The starting design is a 64-residue minibinder that lays its first helix against a bacterial Phage-Barnase-EndoU-ColicinE5/D-RelE like nuclease 2 domain-containing protein.

Target sequence, possibly one domain of that protein: MHLVSSKNSVPIRLTDERWMHITTGHPEVADYLYEILATIENPDVIYEGNENGLIAAKSFPELNAKFVVVIYKEVSASDGFVINAFLSSKKQEFEKKKVLWKQLT

Starting design: QSKNKKGKTEEEIDNDLYEQLGWLEFMLYKAEGAGASPFTIASLKIGIAIVRLKLAIRKARRAQ

Computed backbone of the complex, before any changes:
């Protein structure tokens, strides 16, 4: 089980069971666990998701500047969990979403 | 491995499908939280199933 603090200082859990589900549907992220955790901890941008849900994205030069996209939920100020993750090069899909936070240069 | 000119490798085609899958899963996640209609939810689930089937067929073809 992995744990990282979100940008709102909420501990976000990535359980081994959840990781197995994510990598089964998205084997392309199987080597990028730490990039997923870094995307939660230090994102480039956070978008509004659903009720208490958030979408963090971060580009990584070693991935040909593709974005790691992480969908996660903050259940309370002291608990949250990862829902899904995948890789994307389609920045325009984010541009239609409400930005909650963005890292300035 | 066969590809078209300037084209996508088999890996690139799979990665495009995984990205498409991820965006459908994201849209379903947003739609469920927004209280979207059952029709919208069902349509997104069908789209997800279709992309997963395409990936499964491609994997099966490579195993032959």
């Amino acid at each position: 089980m992995h744990l990282v603090s979100s940008k709102n200082s909420v501990p976000i859990r990535l359980t081994d069971e959840r990781w197995m589900h994510i990598t089964t549907g998205h084997p392309e992220v199987a080597d990028y666990l730490y990039e997923i955790l870094a995307t939660i901890e230090n994102p480039d941008v956070i978008y509004e998701g659903n009720e208490n849900g958030l979408i963090a994205a971060k580009s990584f030069p070693e991935l040909n500047a593709k974005f790691v996209v992480v969908i996660y939920k903050e259940v309370s100020a002291s608990d949250g969990f990862v829902i899904n993750a995948f890789l994307s090069s389609k920045k325009q899909e984010f541009e239609k979403k409400k930005v909650l936070w963005k890292q300035l240069t | 491995q066969s590809k078209n000119k300037k084209g996508k490798t088999e890996e690139e085609i799979d990665n495009d499908l995984y990205e498409q899958l991820g965006w459908l899963e994201f849209m379903l996640y947003k739609a469920e939280g927004a209280g979207a209609s059952p029709f919208t939810i069902a349509s997104l689930k069908i789209g997800i199933a279709i992309v997963r089937l395409k990936l499964a067929i491609r994997k099966a073809r490579r195993a032959q």

Along this helix, binder Y18, L21 and E25 meet the target's H26 to E28 stretch, while binder E19 and W23 sit around target S88. Further along, binder F26 and Y29 cover strand residues including target I71. Every structure and every effect on binding described here is computed, not measured.

Problem: How does the binder respond to G22->F?

Solution: The modelled interface deteriorates sharply. Binder G22 only grazes target H26 and F86, and the variant yields no reliable pose. The helix may lie too close to the target here to admit a ring.

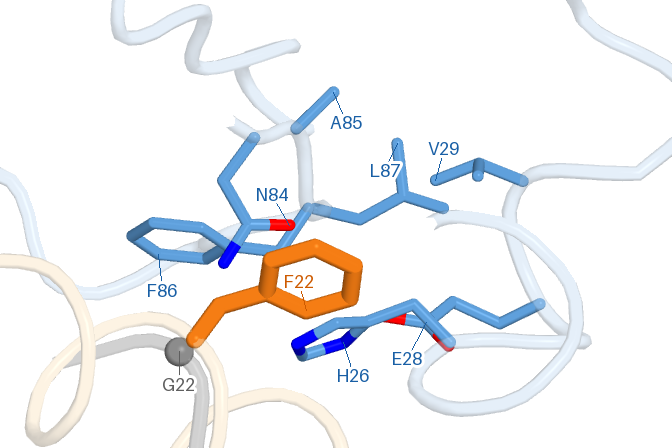
G22->F is overlaid on the earlier pose, with the old side chain gray, the new one orange and target residues, including H26 and F86, blue. Here and below, any dashes link polar atoms that lie close in one sampled model; the text goes by what most predictions agree on, which may be fewer bonds.

Problem: What follows from W23->K?

Solution: The modelled interface deteriorates greatly. Binder W23 rests against target F86, S88, E93 and F94 and hydrogen-bonds to S88. The lysine variant cannot be placed confidently, but a flexible, charged chain is probably a poor partner for two phenylalanines.

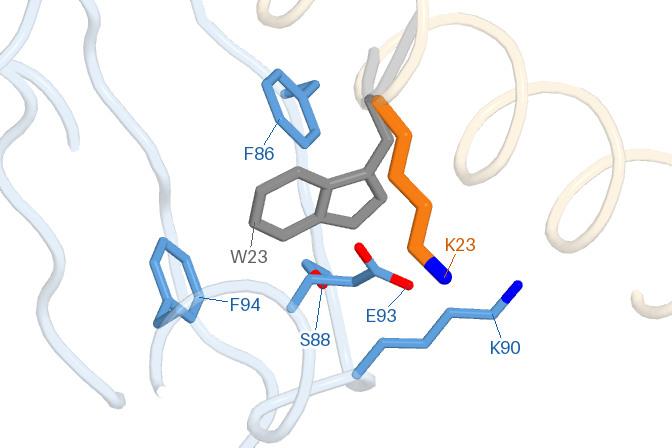
W23->K is overlaid on the earlier pose beside target F86, S88 and F94.

Problem: What does exchanging rings with Y29->H do?

Solution: The modelled interface deteriorates. Binder Y29 hydrogen-bonds to target N50 and touches target I71 and I83. Histidine's placement is uncertain, though its smaller, more polar ring may cover those isoleucines less well.

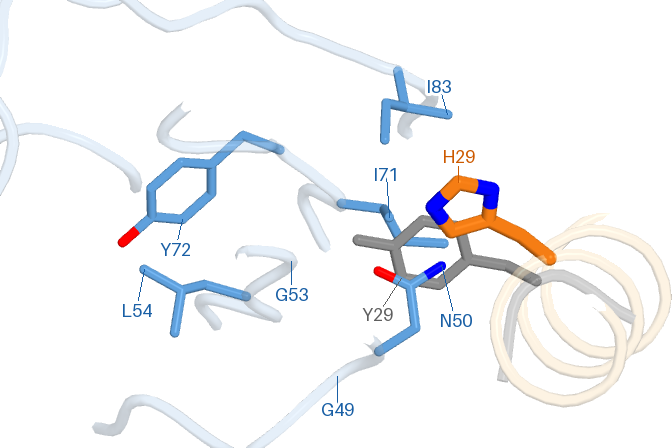
Y29->H is overlaid on the earlier pose near target N50, I71 and I83.

Problem: How does L21->P fare?

Solution: The modelled interface deteriorates severely. Binder L21 leans on target H26, and no dependable pose emerges with proline. Since proline lacks the backbone hydrogen that helical bonding uses, it plausibly distorts the helix carrying the interface.

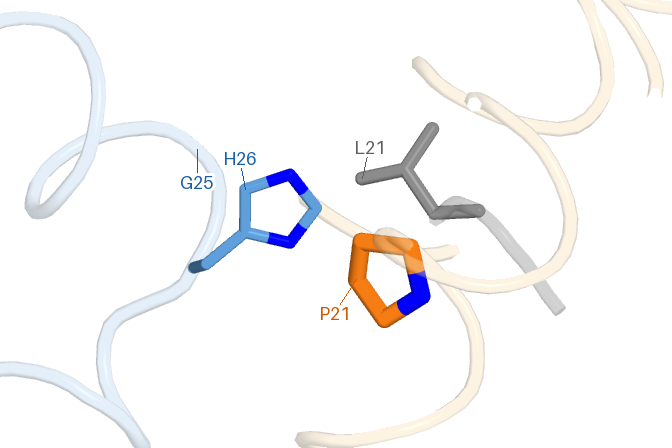
L21->P is shown with target G25 and H26.

Problem: What happens with W23->Y?

Solution: The modelled interface deteriorates. Tyrosine is aromatic and can donate a hydrogen bond, but may not span target F86, S88 and F94 as tryptophan does. Its own contacts are too uncertain to confirm this.

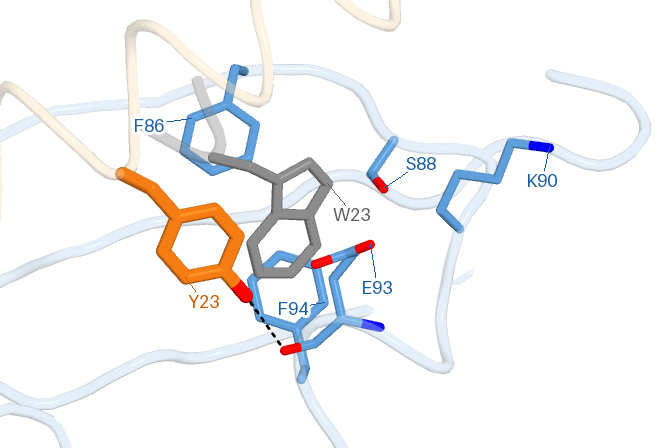
W23->Y appears among target F86, S88, E93 and F94.

Problem: What comes of adding a methyl group through G22->A?

Solution: The modelled interface deteriorates steeply, leaving no trustworthy pose. Together with the phenylalanine result, this suggests that target H26 and F86 leave almost no room for a side chain, although alanine generally suits helices better than glycine.

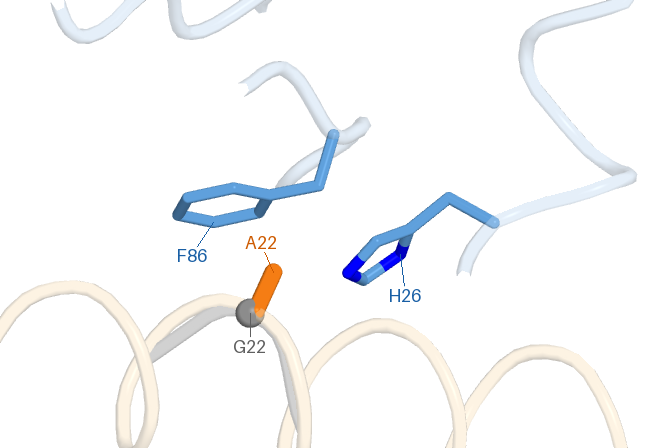
G22->A is overlaid on the earlier pose next to target H26 and F86.

Problem: What does reversing a charge with K30->E do?

Solution: The modelled interface improves greatly. Binder K30 only brushes target E48, G49 and N50, whereas E30 settles against N50 and forms a salt bridge with target K97. Replacing a positive charge near that lysine with a negative one probably helps, even though binder Y29 loses its packing against target N50 and I71 and its backbone hydrogen bond to N50. This variant becomes the running best.

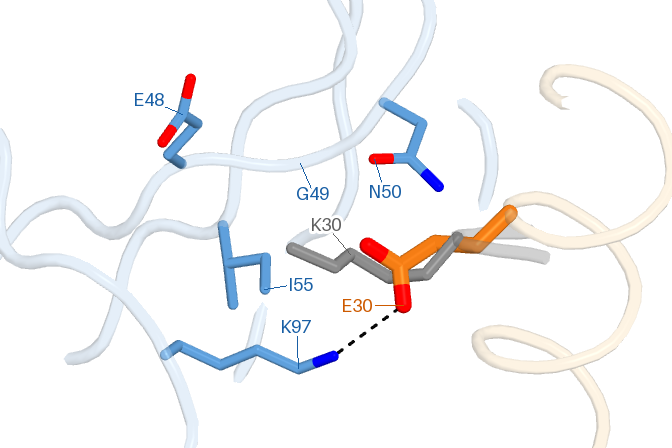
K30->E is shown with target E48, N50 and K97.

Problem: With E30 carried forward, how does E19->D fare?

Solution: The modelled interface improves. The shorter acid keeps hydrogen bonds to target S88 and the S89 backbone, but drops those to the S89 side chain and K90 backbone. Binder Y18 gains contact with target H26. Aspartate may seat the helix better while having less flexibility to lose. The running best now carries D19 and E30.

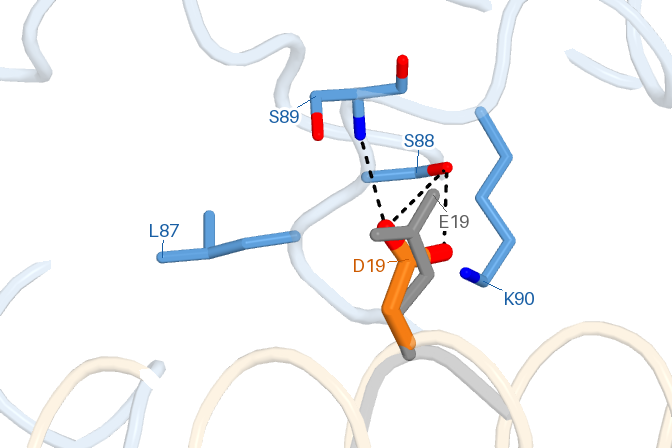
E19->D appears beside target S88, S89 and K90.

Problem: What does W23->L do to this running best?

Solution: The modelled interface deteriorates sharply. Binder W23 here touches target V69, F86, S88, E93 and F94, while leucine reaches only E93 and cannot hydrogen-bond to S88. Binder D19 also loses its S88 bond, though it gains a salt bridge to target K66. Hydrophobicity without the broad ring appears insufficient.

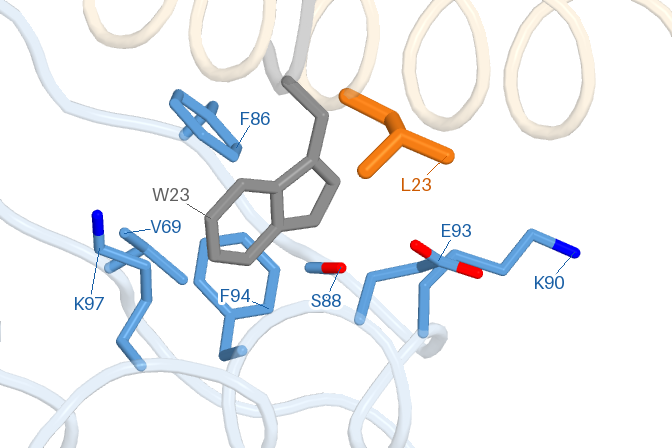
W23->L is shown among target V69, F86, E93 and F94.

Problem: What is the effect of E25->M?

Solution: The modelled interface deteriorates heavily. Binder E25 hydrogen-bonds to target H26 and N84, and the methionine variant has no reliable placement. A largely nonpolar chain presumably cannot stand in for the carboxylate between these polar partners.

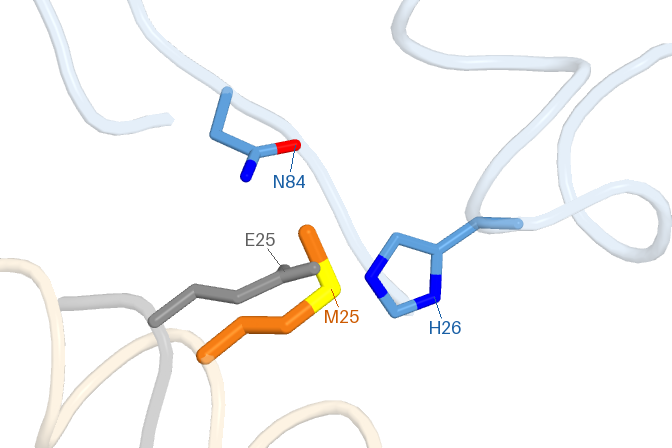
E25->M appears with target H26 and N84.

Problem: How does F26->M compare with the running best?

Solution: The modelled interface is essentially unchanged. Both side chains lie against target I55 and I71, with methionine trading contact with target K97 for F86. Binder Y29 also regains target I71. This patch seems to accept hydrophobic bulk with or without a ring. The running best keeps F26.

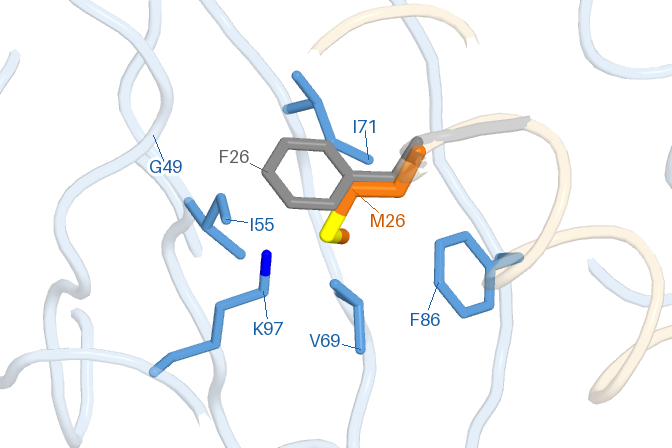
F26->M is shown near target I55, I71, F86 and K97.

Problem: What does W23->Y do now that D19 and E30 are present?

Solution: The modelled interface deteriorates, this time by a wide margin. Tyrosine touches target K90, E93 and F94 and hydrogen-bonds to E93, but lets go of V69, F86 and S88. The new bond apparently cannot make up for losing hold of those strand residues.

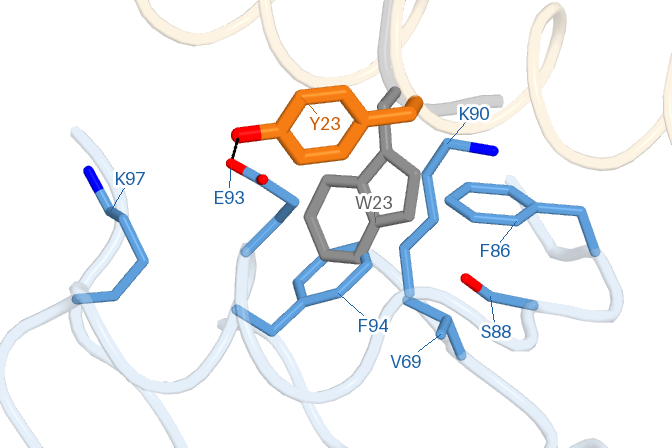
W23->Y appears amid target V69, F86, S88 and E93.

Problem: And what of Y29->H in this background?

Solution: Again the modelled interface deteriorates. Binder Y29 now rests on target I83, whereas histidine merely skims target K73 and I83. Binder Y18 also loses target H26. Tyrosine's longer reach may help keep the helix seated.

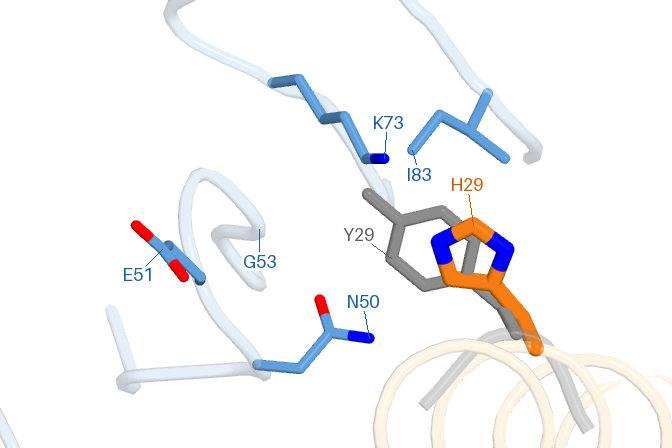
Y29->H is shown with target N50, K73 and I83.

Problem: Where does E30->T lead?

Solution: The modelled interface deteriorates greatly. In the running best, E30 lies against target N50 and hydrogen-bonds to its backbone, while threonine makes only glancing contact with target E48 and I55. Binder W23 loses target F86 and its S88 bond, and binder F26 loses target I71. Threonine seems too short to hold the loop, perhaps letting the helix shift.

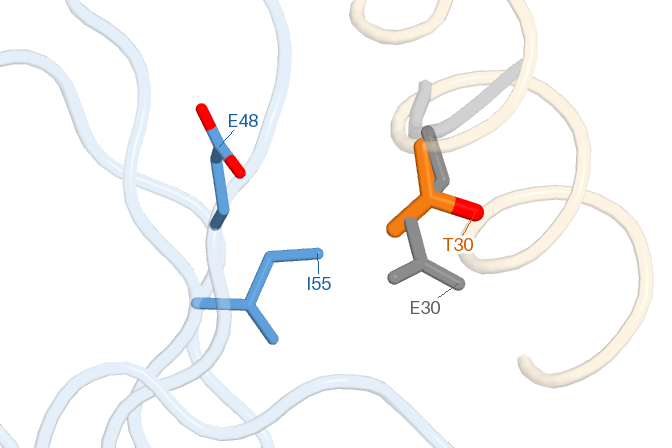
E30->T is shown near target E48 and I55, with the old binder overlaid on the new pose.

Problem: What about E30->R?

Solution: The modelled interface deteriorates. Arginine hydrogen-bonds to the backbone of target E48 and lies against target I55 and K97, but leaves N50, and binder W23 again loses target F86. Because positive arginine costs less than neutral threonine, charge alone is an unlikely explanation. Reach and hydrogen bonding probably matter too.

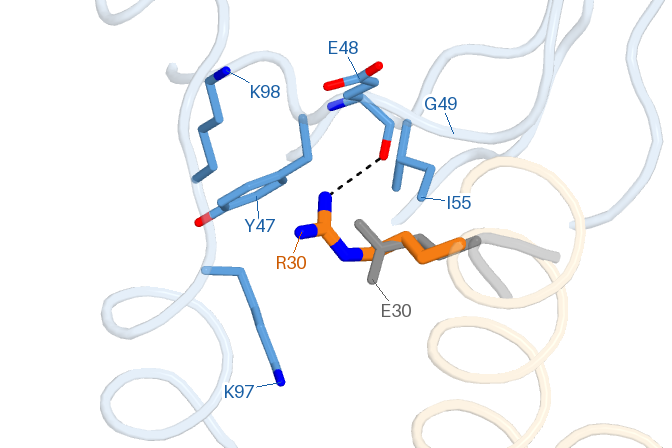
E30->R is shown near target E48, I55 and K97, with the old binder overlaid on the new pose.

Problem: What results from Q20->A?

Solution: The modelled interface stays about level. Glutamine and alanine both scarcely reach target K90, so there appears to be little contact to gain or lose. The running best retains Q20.

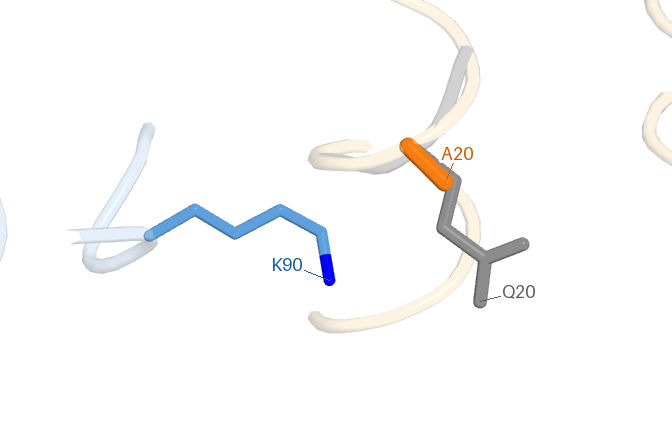
Q20->A appears beside target K90.

The best design overall combines K30->E and E19->D. Its interface is confidently modelled and improves greatly on that of the start.

Final design: QSKNKKGKTEEEIDNDLYDQLGWLEFMLYEAEGAGASPFTIASLKIGIAIVRLKLAIRKARRAQ

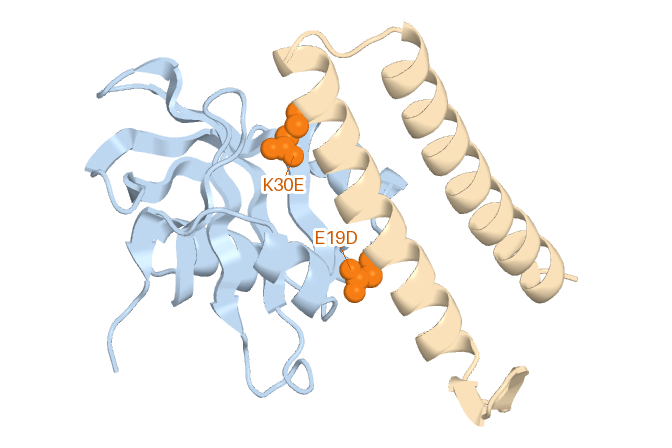
The final complex shows the target in pale blue and the binder in pale orange, with the side chains from K30->E and E19->D as orange spheres.

Against this target, the predictions favor an unbroken helix with a hydrophobic centre flanked by acids. At the centre, binder position 22 needs glycine's small size beside target H26 and F86, and position 23 needs tryptophan to span target V69, F86 and F94 while bonding to S88. Binder position 26 takes phenylalanine or methionine against target I55 and I71, and position 29 prefers tyrosine to histidine over target I83. Binder Y18 and L21 add contact around target H26.

Among the binder's acids, the predictions favor aspartate at 19 for target S88 and S89, glutamate at 25 for target H26 and N84, and glutamate at 30 for target N50, near K97. In the binder, they disfavor added bulk at 22, smaller substitutes at 23, proline at 21, methionine at 25, and lysine, arginine or threonine at 30.